Shaping a nanobody interface against a DUF3572 protein

A lone arginine supplies the only positively charged side chain in a largely helical site on the DUF3572 domain-containing protein from Hyphomicrobiales. A nanobody directed at this site was edited in successive rounds, each applied to the best design so far, called the reference. All structures and effects on binding were computed, and none was tested by experiment.

The target sequence, possibly a single domain of the protein, was: MKDITRPTSRTAGATKSTPDAETLAVSALSFIASDPVLMPRFLAMSGIEASDIRRAAAEPGFLAGVLNFLLAHEPSLMAFCEATGSDPAQVGRAAQMLPGGDGSFDRST

The starting nanobody was: EVQLQESGGGLVQAGGSLRLSCAASGRTGLIGFMGWFRQAPGKEREFVAEIIGFLNETYYADSVKGRFTISRDNAKNTVYLQMNSLKPEDTAVYYCAADLLSSGSTEYWGQGTQVTVSS

Computed backbone of the complex, before any changes:
């Protein structure tokens, strides 16, 4: 972490991260972590050992992975959306905008 | 960008208590881990205590277990270190640290606060 620069968008002067998407993803993480059924399932599906959660949580794609876990499990997605006043389309968009704020690559290649 | 500000350090006699505070400001929404490290003169910085915010779980170095307690004020992005039964070997500069989620190991440090325990 020698150079924590805000990546300046070449085209947009707005924030380089997506604060609403990040906020939603952190809320989703808290929702999963507080549930004794969802948390173990999330770790298992993501291949994360409980003892490795600190390192895994730092990975650039971690928060998108949290949202994708909910998107793959409709009952959990709907429960999350009800609890937070969001809707599934909002969660889907947030997942696409995360992993380092590179949502301008709509087809990532 | 996150800024961390420690407070609460000072001089205290052995057996006494101090409470350190660390307030996070700026873009704090991605903070997943906050904790305390310390560095005594001529020694390497060492881990003291940590709280994992989304799990509300705490971890301690063996040397401080039972004497120190880390806690968090969820509403204010502030963590506290209650230090009881202080010993001269606890004398150090105490640093607050925060690690961000999903950031490739981006971490922030405060400037430190001096704790001096006299015998």
């Amino acid at each position: 972490m020698k150079d924590i620069t805000r990546p300046t968008s070449r085209t947009a002067g707005a924030t380089k991260s997506t604060p609403d998407a990040e906020t939603l993803a952190v809320s989703a993480l808290s929702f999963i972590a507080s549930d004794p059924v969802l948390m173990p399932r999330f770790l298992a599906m993501s291949g994360i050992e409980a003892s490795d959660i600190r390192r895994a949580a730092a990975e650039p794609g971690f928060l998108a992975g949290v949202l994708n876990f909910l998107l793959a499990h409709e009952p959990s997605l709907m429960a999350f959306c009800e609890a937070t006043g969001s809707d599934p389309a909002q969660v889907g968009r947030a997942a696409q905008m995360l992993p380092g704020g590179d949502g301008s690559f709509d087809r990532s290649t | 960008e996150v800024q961390l500000q420690e407070s609460g350090g000072g001089l205290v006699q052995a057996g006494g208590s101090l409470r350190l505070s660390c307030a996070a400001s700026g873009r704090t929404g991605l903070i997943g881990f906050m904790g305390w490290f310390r560095q005594a003169p001529g020694k390497e910085r060492e881990f003291v205590a940590e709280i994992i915010g989304f799990l509300n779980e705490t971890y301690y170095a063996d040397s401080v277990k039972g004497r120190f307690t880390i806690s968090r004020d969820n509403a204010k992005n502030t963590v506290y270190l209650q230090m009881n039964s202080l010993k001269p070997e606890d004398t150090a500069v105490y640093y607050c640290a925060a690690d961000l989620l999903s950031s490739g190991s981006t971490e922030y440090w405060g400037q430190g606060t001096q704790v001096t325990v006299s015998s």

Numbering runs sequentially along each chain and follows no antibody scheme. In the starting model, target Arg54 formed salt bridges with binder Glu50 and Asp99, while binder Arg27 paired with target Glu22. CDR2 laid Phe54 and Leu55 on nonpolar target residues, and CDR3 made hydrogen bonds to the target backbone between Ala57 and Leu63.

Round 1 combined G29F in CDR1 with D99I in CDR3. Binder Gly29 had only grazed target Val26, whereas Asp99 had paired with target Arg54. Predicted binding was stronger, and both edits entered the reference. The new Phe29 lay against target Glu22 and Thr23, and Ile99 brushed Ala58. Added aromatic packing may have outweighed the lost salt bridge, although neither edit was tested alone.

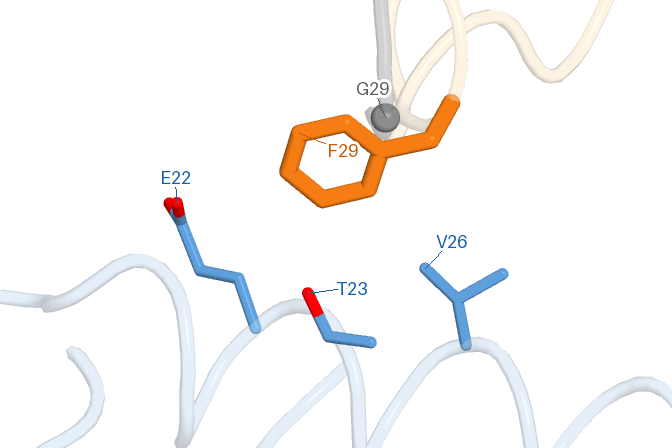
G29F beside target Glu22, Thr23 and Val26, with the old residue in gray, the new one in orange and the target's residues in blue. These views use one predicted model apiece and draw its polar contacts as dashes; some don't hold up in repeat predictions, and the text doesn't count them.

Round 2 made F54H in CDR2, where the phenylalanine rested on target Leu29, Ile53 and Ala57. Predicted affinity was far lower, and the binder could not be placed reliably. The smaller, more polar histidine ring probably suited this hydrophobic patch poorly.

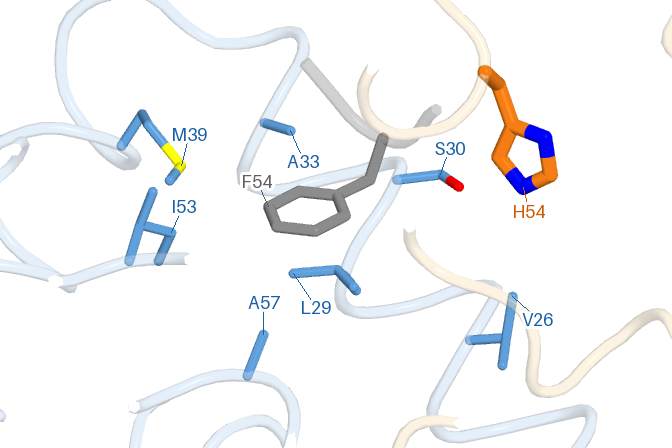
F54H among target residues including Leu29, Met39, Ile53 and Ala57.

Round 3 brought together R27T, L30V, S102Y and G104P. Binder Arg27 and Leu30 had engaged target Glu22, Ser102 had hydrogen-bonded to the backbone of target Ala57, Glu59, Pro60, Phe62 and Leu63, and Gly104 to that of Ala58. The variant underperformed severely in silico, with no dependable complex. Tyrosine may have been too large for the serine's niche, and proline lacks a backbone NH, but the blame could not be apportioned.

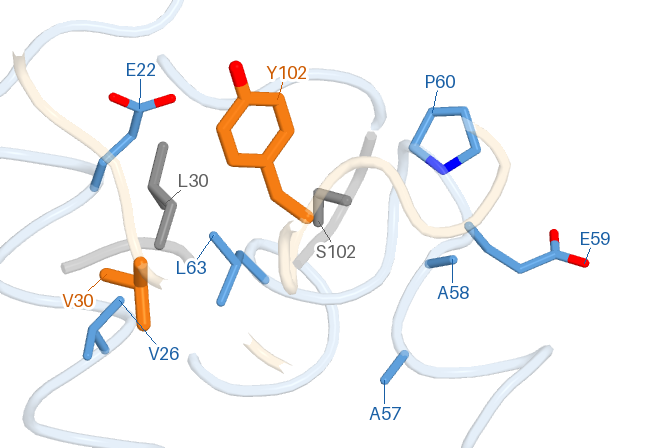
S102Y and L30V, with target Glu22, Val26, Ala57 to Pro60 and Leu63.

In round 4, F33E replaced a binder ring lying against target Arg54 and Ala57, and S103I changed a residue whose backbone bonded to target Ala58. Predicted binding was much weaker, and the binding mode became uncertain. Any attraction between the glutamate and the arginine apparently failed to offset lost ring packing, a branched side chain in CDR3, or both.

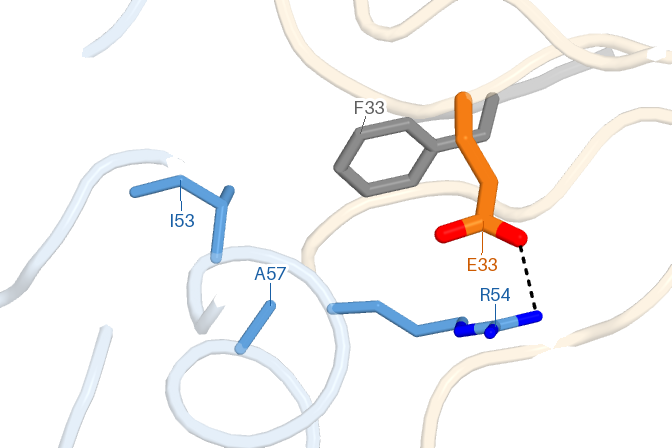
F33E next to target Ile53, Arg54 and Ala57.

Round 5 tested F54Y, adding a hydroxyl to the ring that met target Leu29, Ile53 and Ala57. The modelled interface deteriorated. Of those partners, tyrosine kept only Leu29, which suggested that the ring still suited the patch but the polar hydroxyl disturbed its seating.

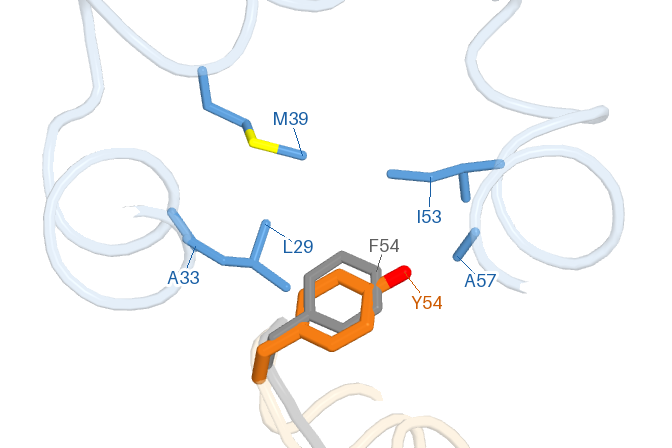
F54Y with target Leu29, Ala33, Met39, Ile53 and Ala57.

Round 6 offered the same nonpolar patch an aliphatic side chain through F54L. This edit was expected to hurt greatly, and it yielded no credible pose. Hydrophobicity alone therefore seemed insufficient, and the reach and flat face of phenylalanine probably mattered too.

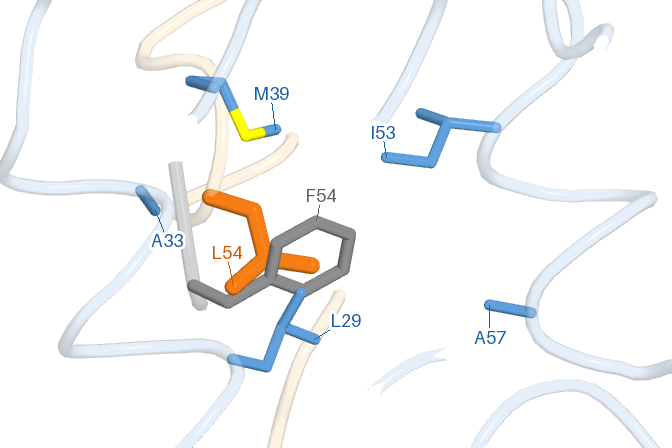
F54L facing target Leu29, Ala33, Met39, Ile53 and Ala57.

Round 7 paired F29N with F54E, replacing the ring on target Glu22 and Thr23 and the ring on the hydrophobic patch. Predicted affinity fell steeply, and no arrangement of the chains could be trusted. Burying a carboxylate among nonpolar residues was a likely cost, though the asparagine may have added to it.

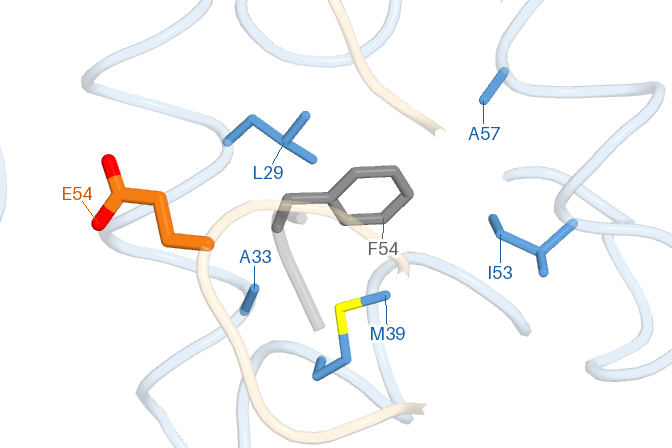
F54E near target Leu29, Ala33, Met39, Ile53 and Ala57.

Round 8 comprised F29N, L30I, F54Y and S102T. Binder Phe29 and Leu30 had leaned on target Glu22, Phe54 had covered the hydrophobic patch, and Ser102 had nestled against target Pro60 and Leu63. Predicted binding was far weaker, leaving no reliable contacts to inspect. Because F54Y alone had been less damaging, the other edits probably contributed.

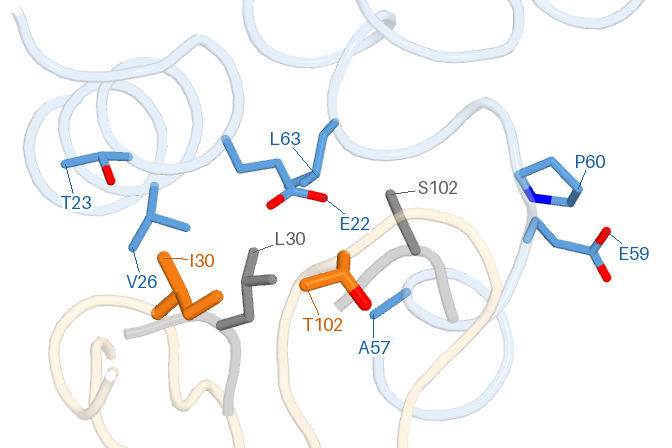
S102T and L30I, with target residues including Glu22, Val26, Pro60 and Leu63.

Round 9 applied L55G and G104D, where the leucine had touched target Met39 and the glycine had bonded to the backbone of target Ala58. In silico the pair fell far short of the reference and found no well-defined position. Lost nonpolar contact and a charged side chain in place of a flexible glycine were both plausible causes.

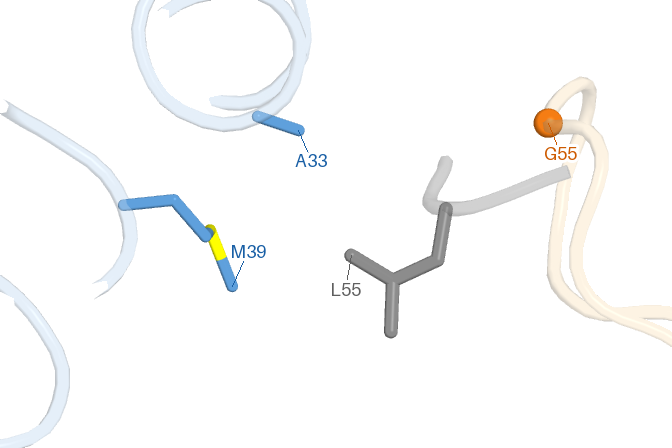
L55G alongside target Ala33 and Met39.

Round 10 made the single edit S103G, at a serine that met target Ala58 through a backbone hydrogen bond. The modelled interface improved, and this design became the reference. Gly103 kept the same bond, so the contacts did not explain the gain. Glycine may have let the loop adopt its bound shape with less strain.

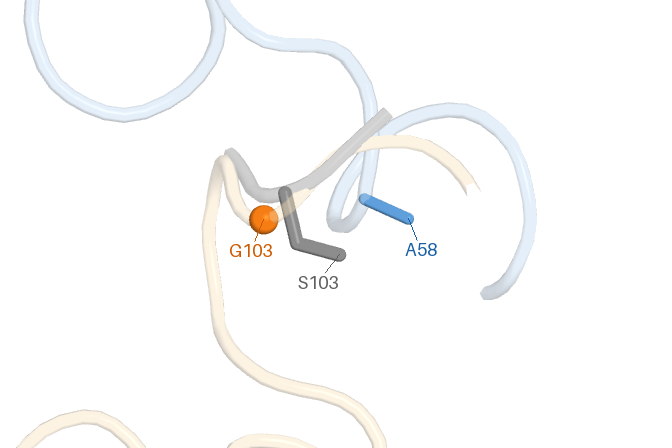
S103G beside target Ala58.

Round 11 introduced G104R at the neighbouring glycine, also bonded to the backbone of target Ala58. Predicted affinity was much lower. Arg104 found no lasting partner, and the binder shifted: its Arg27 gained a salt bridge to target Asp20, but its Phe29 left Glu22 and its Ser102 lost bonds to Ala57 and Glu59. The loop apparently could not hold its original seat while carrying this side chain.

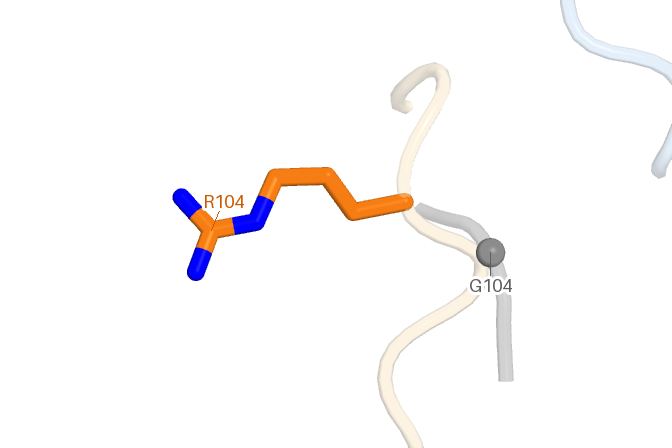
G104R, with no target residue near enough to be drawn.

Round 12 tested S105G, at a serine with no consistent target contact. Predicted binding was essentially unchanged, and the edit was not retained. Gly105 lightly touched target Ala58 and binder Glu50 gained packing against Arg54, changes that were seemingly too minor to matter.

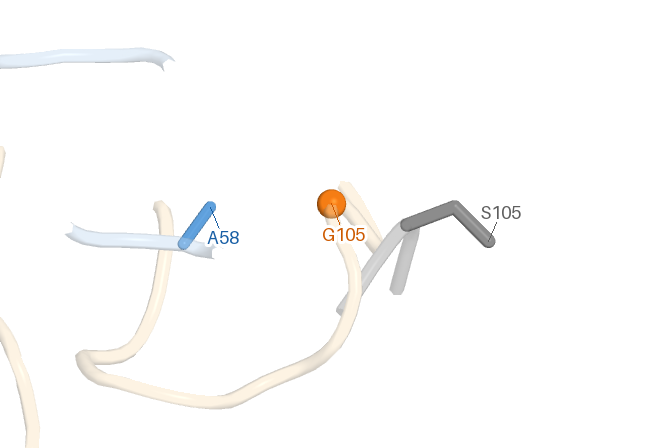
S105G near target Ala58.

In round 13, G104V placed a small branched residue where glycine had bonded to target Ala58. The modelled interface deteriorated sharply. Val104 merely brushed Ala58, binder Ser102 lost its bonds to target Ala57 and Glu59, and binder Leu101 exchanged target Leu29 for Ala57. Similar damage from residues as unlike as valine and arginine pointed to a need for glycine's small size or backbone freedom.

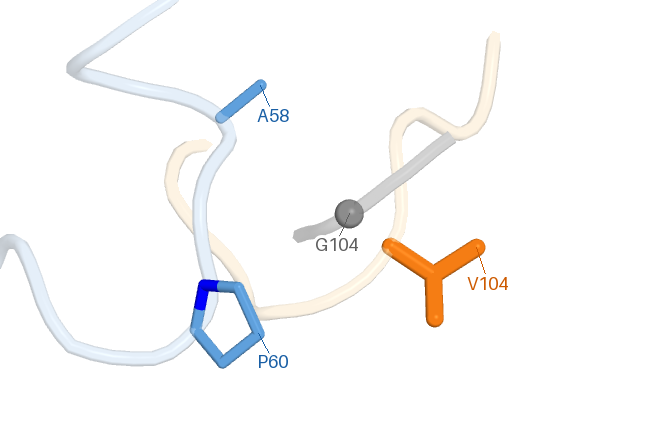
G104V with target Ala58 and Pro60.

Round 14 combined F33V, L55D, L100I and G104T. Binder Phe33 had covered target Arg54 and Ala57, Leu55 had met target Met39 and Ile53, Leu100 had skimmed Ala57 and Ala58, and Gly104 had bonded to Ala58. The set was expected to hurt badly, and no convincing complex emerged. Losing Gly104 might have sufficed, though reduced packing and a charge beside Met39 could also have counted.

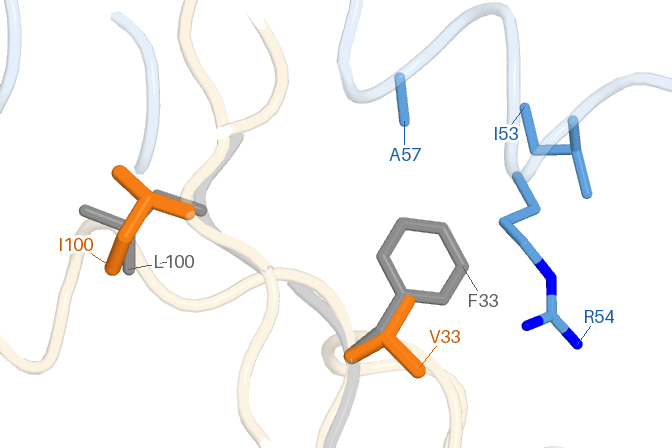
F33V and L100I by target Ile53, Arg54 and Ala57.

Round 15 joined S102G to E107A. The serine had hydrogen-bonded along the target loop and packed against Pro60 and Leu63, while the glutamate had no regular partner on the target. The variant underperformed in silico. Gly102 retained only the backbone bond to target Ala57, and Ala107 remained uninvolved. Losing the serine's contacts may have been costly in this setting, but an effect of E107A could not be excluded.

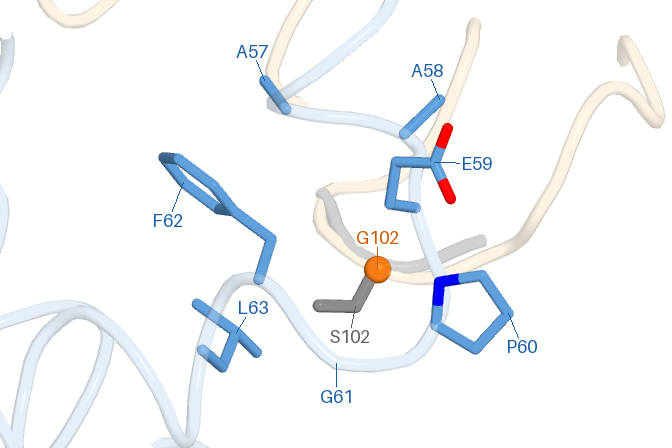
S102G against the target segment from Ala57 to Leu63.

Round 16 consisted of F29A, E50N, I52Y and L55V. Binder Phe29 had lain on target Glu22, Thr23 and Val26, Glu50 had paired with Arg54, Ile52 had grazed target Ile53, and Leu55 had contacted Met39 and Ile53. Predicted binding weakened drastically, and the binder's placement was unresolved. Trimming nonpolar side chains while removing the remaining salt bridge to Arg54 was probably too much, and the tyrosine may have added crowding.

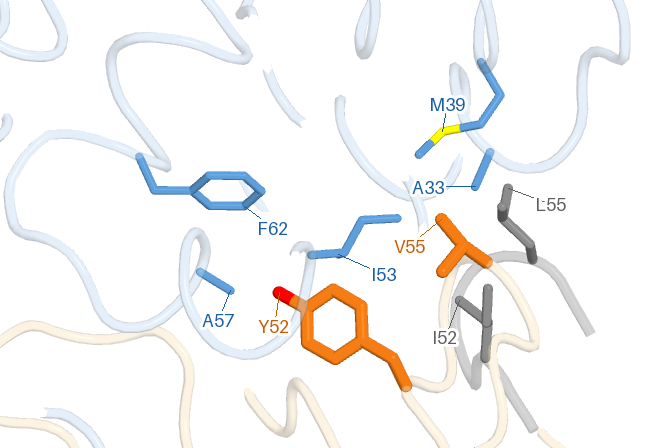
L55V and I52Y, with target Ala33, Met39, Ile53, Ala57 and Phe62.

Round 17 applied M34I, G53V, S102G and S105G. Of the binder residues replaced, only Ser102 had steadily engaged the target, between Ala57 and Leu63. Predicted affinity was higher, and all four edits were carried forward. Gly102 kept the backbone bond to target Ala57 and Gly105 grazed Ala58, while Ile34 and Val53 made no persistent contact, so the contacts left the gain unexplained. Since S105G alone had been neutral and S102G had been part of a poorer variant, the edits at 34 and 53 may have reshaped the loops, or the glycines may have acted together.

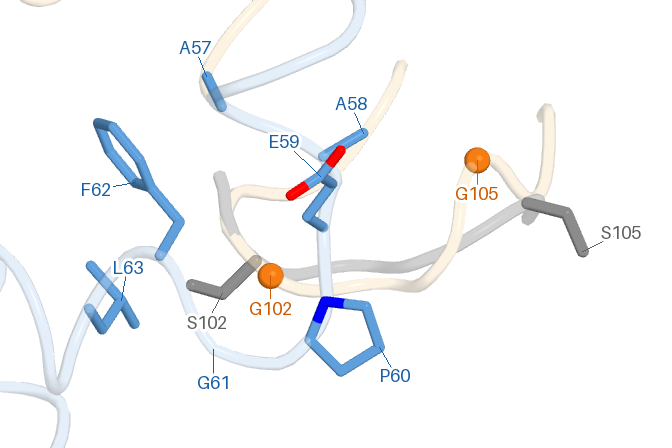
S102G and S105G along target Ala57 to Leu63.

The design from round 17 was the best overall and far outperformed the starting nanobody in silico, with a confidently modelled interface. It carried G29F, M34I, G53V, D99I, S102G, S103G and S105G.

Its sequence was: EVQLQESGGGLVQAGGSLRLSCAASGRTFLIGFIGWFRQAPGKEREFVAEIIVFLNETYYADSVKGRFTISRDNAKNTVYLQMNSLKPEDTAVYYCAAILLGGGGTEYWGQGTQVTVSS

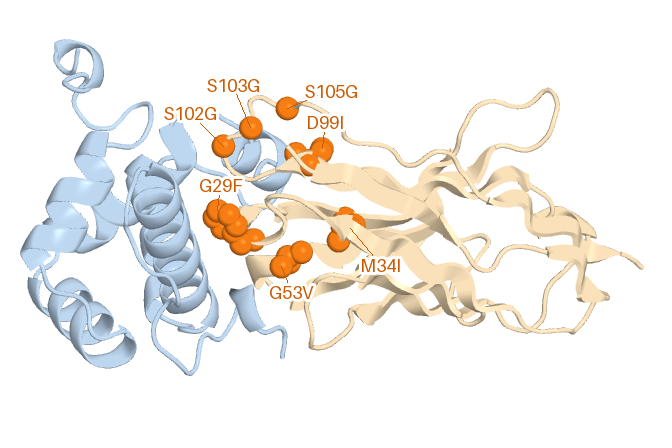
The whole final complex, with the target in pale blue, the binder in pale orange and side chains that differ from the start as orange spheres.

Taken together, the predictions favored a binder that covered the target's hydrophobic surface and met its exposed backbone with a glycine-rich CDR3. Binder position 54 called for phenylalanine, which finally lay on target Leu29, Met39, Ile53 and Ala57, with binder Leu55 on Met39 and Leu101 on Leu29, Phe62 and Leu63. On either side, a ring accompanied a complementary charge: binder Phe29 and Arg27, joined by Leu30, at target Glu22, and binder Phe33 and Glu50 at target Arg54. The separate contributions of these supporting residues were not isolated.

Along target Ala57 and Ala58, the predictions favored backbone hydrogen bonding, with glycine preferred at binder position 103 and especially at 104, and either serine or glycine at 102 depending on context. They argued most clearly against a side chain at 104 and against a polar or aliphatic substitute for Phe54. Combined edits further suggested avoiding bulk at 102 and 103, and smaller or charged residues at 29, 33 and 55.